# Design review: a minibinder for a phage gp6-like connector

A phenylalanine on a helix, with a tryptophan two turns along, marks this site on the target, a phage gp6-like head-tail connector protein from Eubacteriales. The binder is a helical miniprotein of 88 residues. Nothing here is measured: every structure and outcome is a computed prediction.

Target sequence: MNLVQTVPPAVEPLSLQEVKDYLRVDDDTDTSEDQYLGALITAAREYCESFQNRAYITQTWQMSFDYWPSYAINIPRGNLQRITSVSYKNSSGVVTTLTETLQYVVSTRGVLGRISPPYAQPWPPFIPFPLDAVVIEFVCGYGDTEESVPEKVKQAMKLLVNHWYENRTPLTELKQAPAEIAFTVSALLWQDRIVVA

Starting binder: MSLKEMKKIFKEAYKVVKKNKDDPSMNKNLLVGLKNDVMDFAGDKSEKEKQKELKKLEKKIKKMNNKELLKELKKIEKEFEKILKKKQ

In the starting model, that phenylalanine, target Phe183, touches binder Met1, Ile9, Leu34, Asp37 and Phe80. Binder helices 1 and 2 supply most of the interface. Each trial is made from, and compared with, the parent sequence, meaning the best design so far. All changes are to the binder.

## Trial 1: K19Q/L30I

K19Q/L30I is predicted to bind more weakly. In the parent, Lys19 on helix 1 hydrogen-bonds to the backbone of target Tyr22 and lies against Tyr22 and Asn162, while Leu30 on helix 2 touches target Thr184. The variant has no reliable placement, and neither change can be blamed alone.

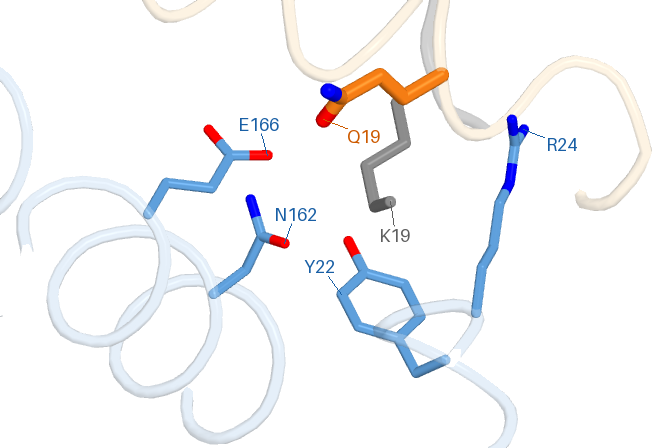
K19Q near target Tyr22, Arg24, Asn162 and Glu166, with the old side chain gray, the new one orange and target residues blue. These views use one predicted model apiece and draw its polar contacts as dashes; a bond that most other predictions lack is treated as absent in the text.

## Trial 2: K19E/L30F

K19E/L30F also weakens predicted binding. Glutamate could in principle relieve the repulsion between binder Lys19 and target Arg24, and phenylalanine offers more surface to target Thr184. The model settles on no clear arrangement, however, so neither benefit can be seen.

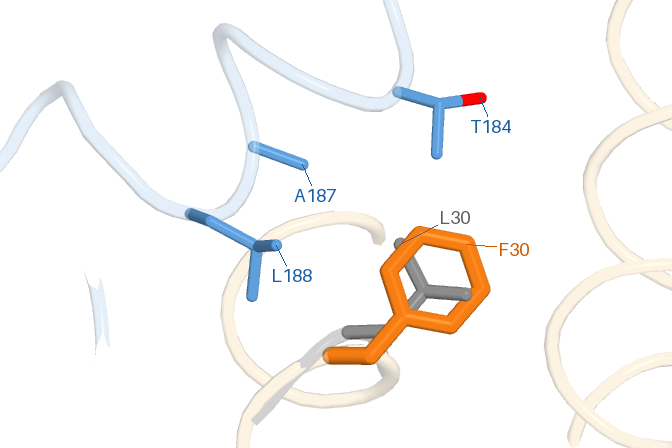
L30F beside target Thr184, Ala187 and Leu188.

## Trial 3: K15I/S25K

K15I/S25K is predicted to bind far more weakly. Isoleucine cannot keep the salt bridge from Lys15 on helix 1 to target Glu166, and a long lysine replaces the helix 2 serine that hydrogen-bonds to target Gln155. The docking becomes uncertain, and either change could be responsible.

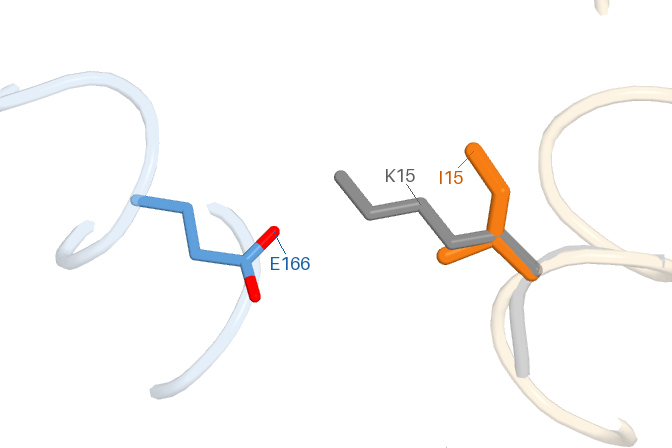
K15I opposite target Glu166.

## Trial 4: K19E

With K19E alone, the design is expected to bind far more weakly, and its position on the target is unresolved. Lysine's contacts with target Tyr22 and Asn162 may outweigh its proximity to Arg24. A charged glutamate cannot donate a hydrogen bond to a backbone carbonyl as lysine can.

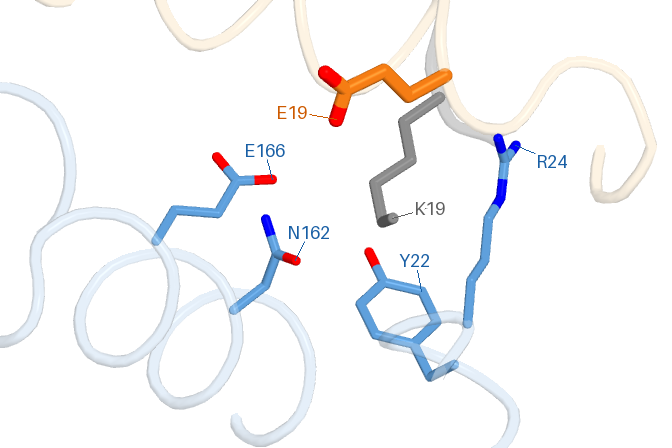
K19E among target Tyr22, Arg24, Asn162 and Glu166.

## Trial 5: L30F

L30F by itself is predicted to bind far more weakly. A rigid ring may not fit where leucine meets target Thr184, though there is no dependable model to confirm this. K19E and L30F each fare worse alone than together, which the contacts do not explain.

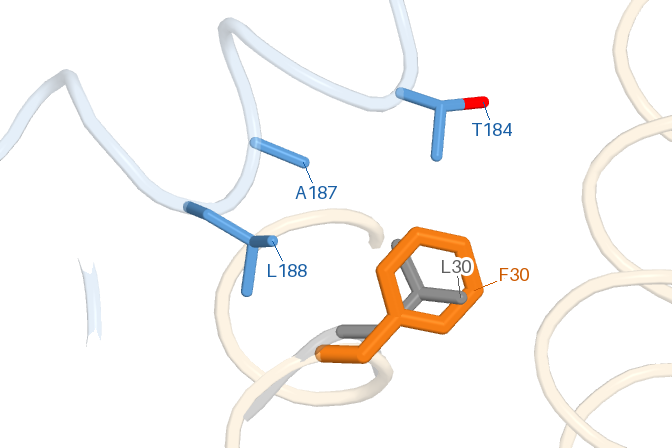
L30F with target Thr184, Ala187 and Leu188.

## Trial 6: I9V

I9V leaves predicted binding about the same, and the parent sequence stays. Ile9 on helix 1 touches target Glu180 and Phe183, whereas the shorter valine reaches only Phe183. This suggests that its contact with Glu180 is dispensable.

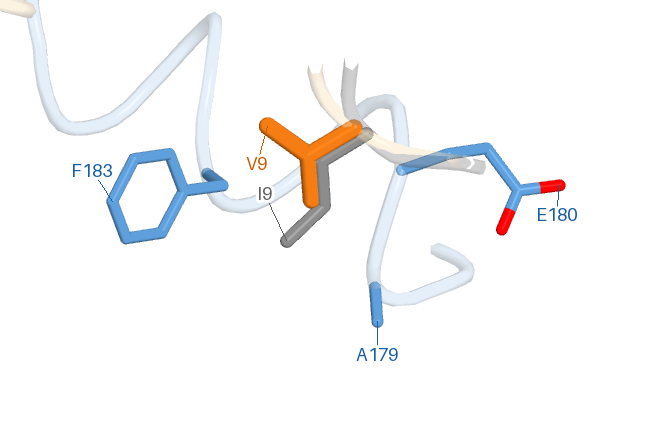
I9V beside target Ala179, Glu180 and Phe183.

## Trial 7: M6A/A13M

For M6A/A13M, the prediction is much weaker binding. Neither helix 1 residue has a consistent target contact in the parent, and the variant cannot be placed reliably, so contacts offer no explanation. Removing bulk at one position and adding it at another might disturb the binder's packing or crowd the interface.

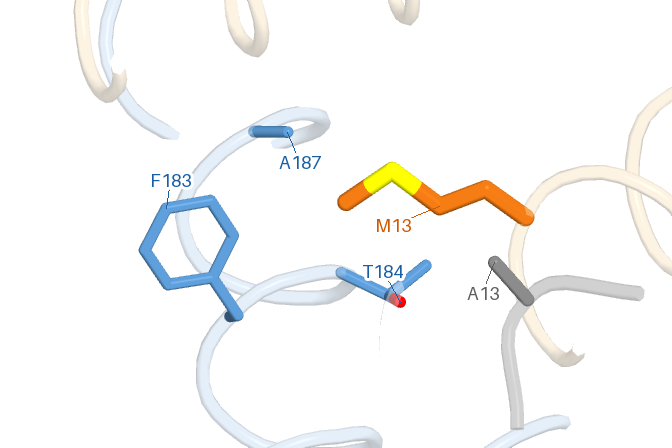
A13M near target Phe183, Thr184 and Ala187.

## Trial 8: S25F/Q51Y

S25F/Q51Y is predicted to bind far more weakly. Phenylalanine lacks the hydroxyl that lets serine pair with an amide such as target Gln155, while Gln51 on helix 3 only grazes target Trp190 in the parent. Losing the hydrogen bond is a plausible cause, but the changes are not separated and the bound geometry is uncertain.

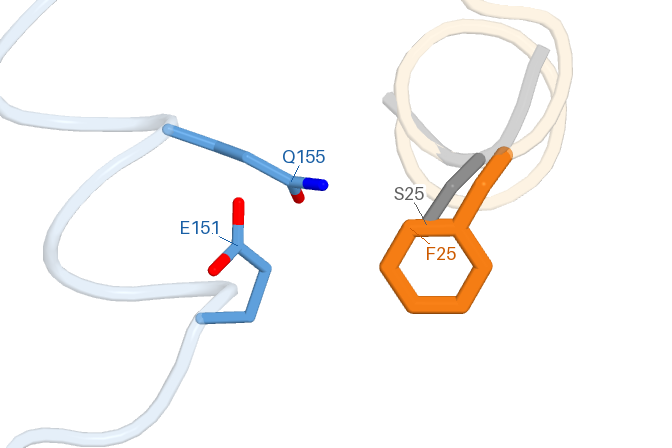
S25F beside target Glu151 and Gln155.

## Trial 9: F80A

F80A greatly weakens predicted binding and leaves no well-defined complex. Phe80 reaches from binder helix 4 to target Phe183. Alanine is probably too small to maintain that aromatic contact, and may also leave a cavity between the binder's helices.

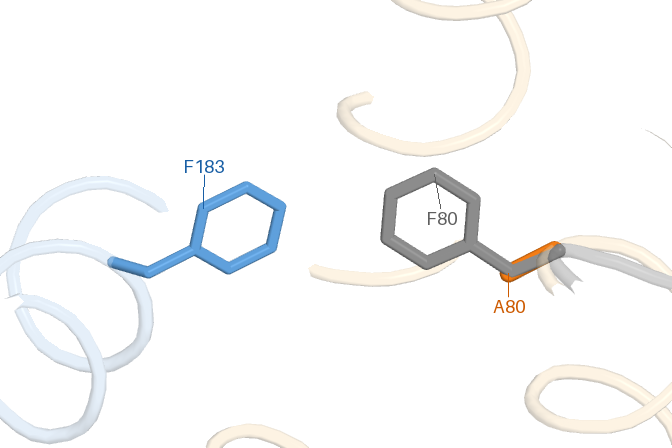
F80A opposite target Phe183.

## Trial 10: K15Y/G33V

The K15Y/G33V variant is expected to bind far more weakly, so the starting design remains the parent sequence. Tyrosine gives up the charge that pairs with target Glu166. Valine adds a branched side chain on helix 2 where glycine just brushes target Ala187 and Trp190. Crowding is possible, but the paired changes and an unreliable placement leave the cause open.

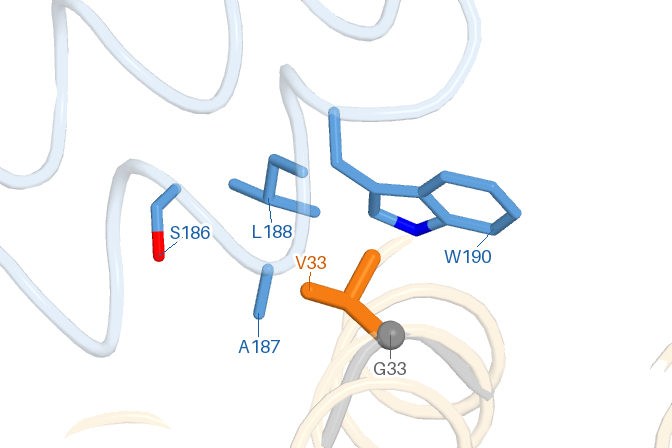
G33V facing target Ser186, Ala187, Leu188 and Trp190.

## Trial 11: M26L/D37N

M26L/D37N is predicted to bind far more tightly and becomes the parent sequence. Both changes lie on helix 2. Where Met26 rests against target Gln155 and Leu159, Leu26 meets Glu151, Lys152 and Leu188. Asn37 keeps aspartate's contact with target Phe183 and adds hydrogen bonds to that residue's backbone and to Ser186.

An amide can donate hydrogen bonds and costs less to bury than a carboxylate, which may explain part of the gain, although neither change is tested alone. Helix 1 also adjusts: binder Asn20 gains a hydrogen bond to target Gln155, while binder Lys15 loses its salt bridge and Lys19 its backbone hydrogen bond.

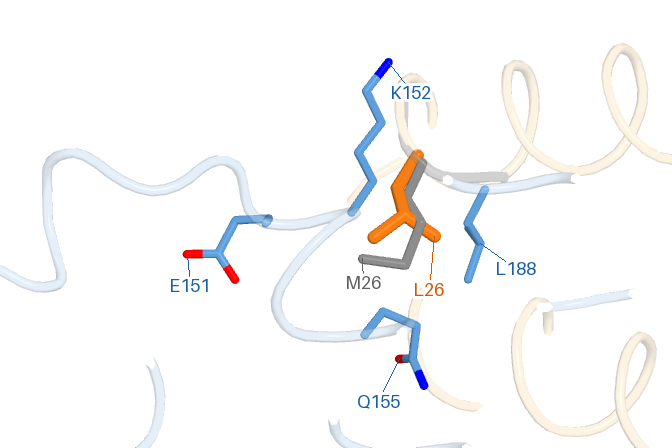
M26L among target Glu151, Lys152, Gln155 and Leu188.

## Trial 12: V16I/F80H

V16I/F80H is predicted to bind more weakly and is dropped. Ile16 on helix 1 still touches target Gln155 and Leu159, and His80 still meets target Phe183. Elsewhere, binder Leu26 loses target Leu188 and binder Val32 gains target Gln191. The more polar histidine may suit Phe183 less well, or isoleucine may shift the packing; the contacts do not settle it.

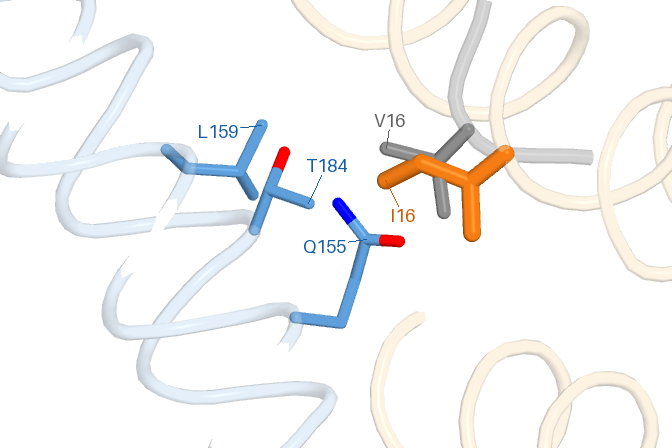
V16I near target Gln155, Leu159 and Thr184.

## Trial 13: E12M

With E12M, the design is predicted to bind more tightly, and the change is carried forward. In the parent, Glu12 on helix 1 lies against target Leu159; methionine instead contacts Glu180 and Ile181. A flexible, uncharged side chain plausibly suits this mixed acidic and hydrophobic patch better. Binder Asn20 also moves its hydrogen bond from target Gln155 back to Tyr22.

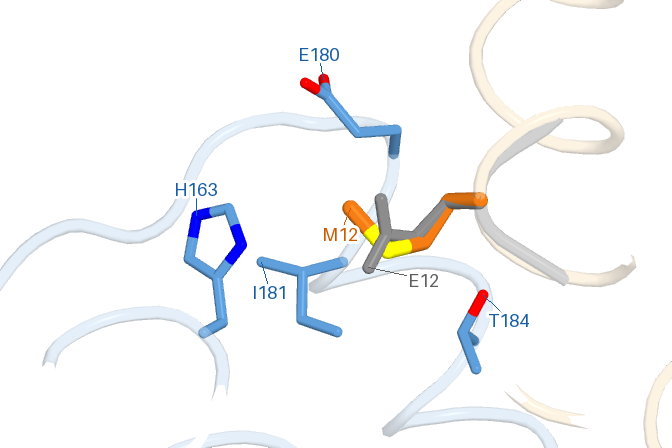
E12M with target His163, Glu180, Ile181 and Thr184.

## Trial 14: E5Q

E5Q makes little difference to predicted binding and is not kept. Glu5 on helix 1 has no regular partner on the target, whereas glutamine touches and hydrogen-bonds to target Glu180, which also gains a salt bridge from binder Lys8. The loss of binder Asn20's contacts with target Tyr22 may offset these additions.

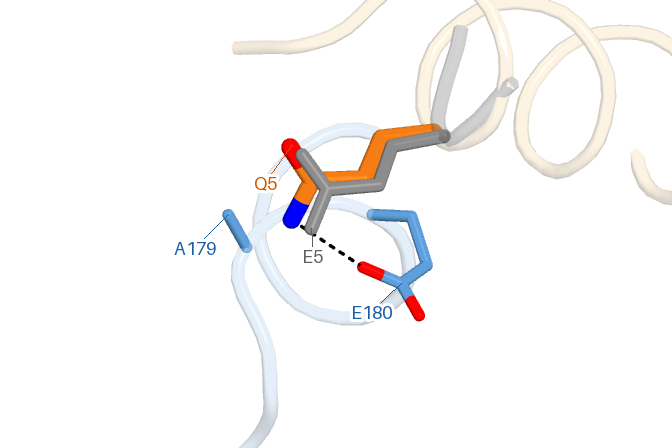
E5Q beside target Ala179 and Glu180.

## Trial 15: K19Y

Predicted binding is essentially unchanged by K19Y, so lysine stays. Tyrosine keeps the contact with target Tyr22 but not Asn162. Its ring may substitute for lysine's hydrocarbon stem better than glutamate does, although K19E is tested on an earlier parent.

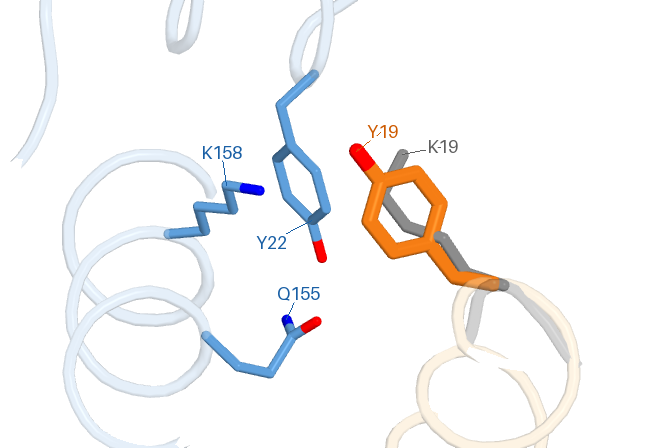
K19Y near target Tyr22, Gln155 and Lys158.

## Trial 16: K15E

K15E is predicted to bind about as tightly as the parent sequence, which is retained. The salt bridge to target Glu166, present again in this parent, disappears, and glutamate finds no steady partner. Binder Lys8 meanwhile pairs with target Glu180, so the original bridge appears either minor or replaceable.

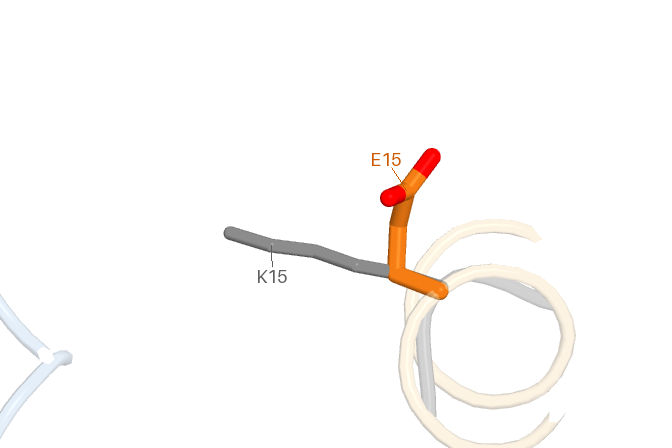
K15E, with no target residue close enough to draw.

## Trial 17: I9R

I9R is predicted to bind far more weakly, with no trustworthy placement. Although Ile9 touches the acidic target Glu180, it also covers Phe183. Given that valine is tolerated on an earlier parent, the likely problem is fitting a long, charged side chain into a compact hydrophobic space.

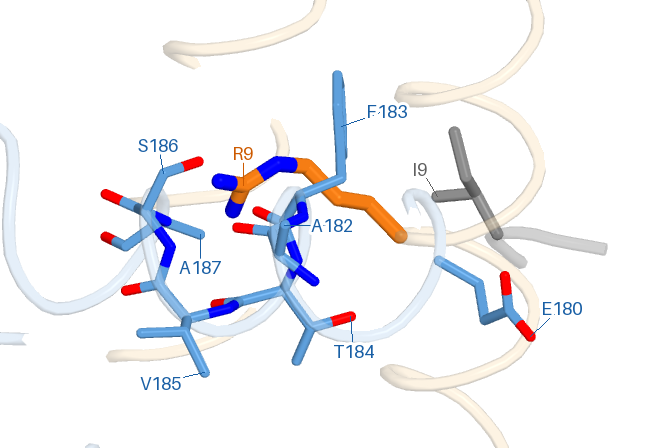
I9R against the target helix, including Glu180, Phe183, Thr184 and Ala187.

## The resulting design

The best design is E12M/M26L/D37N. It is predicted to bind far more tightly than the start, and its interface is modelled with confidence.

Final binder: MSLKEMKKIFKMAYKVVKKNKDDPSLNKNLLVGLKNNVMDFAGDKSEKEKQKELKKLEKKIKKMNNKELLKELKKIEKEFEKILKKKQ

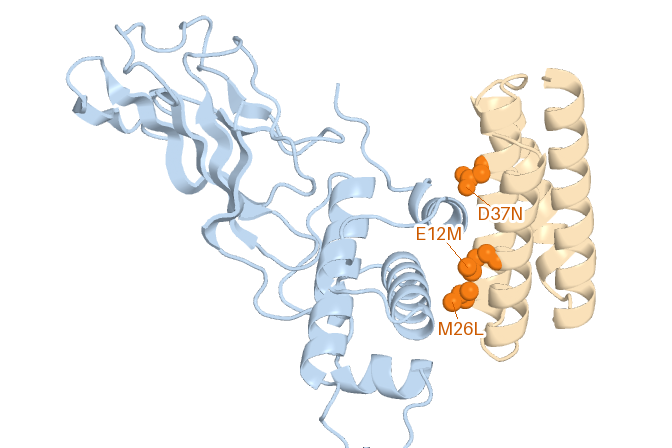
The final complex, with the target pale blue, the binder pale orange and the E12M/M26L/D37N side chains as orange spheres.

## What this target wants

The predictions favor a largely hydrophobic enclosure for target Phe183, built from binder Met1, Ile9, Leu34 and Phe80. Position 9 suits a compact aliphatic residue, and position 80 fares best with phenylalanine among the residues tried. Nearby, methionine is favored over glutamate at position 12, against target Glu180 and Ile181.

On binder helix 2, Leu26 and Asn37 are favored as a pair. In the final model, the leucine rests on target Gln155, and the asparagine hydrogen-bonds to target Ser186 and the Phe183 backbone. Binder Ser25 and Asn29 also hydrogen-bond to Gln155, Leu30 meets target Thr184, and Asn36 and Leu54 cover target Trp190, though positions 29, 36 and 54 are untested. Binder position 19 accepts lysine or tyrosine against target Tyr22, while polar contacts gained at position 5 or lost at 15 have little net effect.

The predictions disfavor arginine at binder position 9, glutamate at 19, phenylalanine at 30 and alanine at 80. Added bulk at 13, 25 and 33 is suspect, but only on the evidence of paired changes. An opposite charge nearby on the target is not enough to justify giving up a side chain that already fits.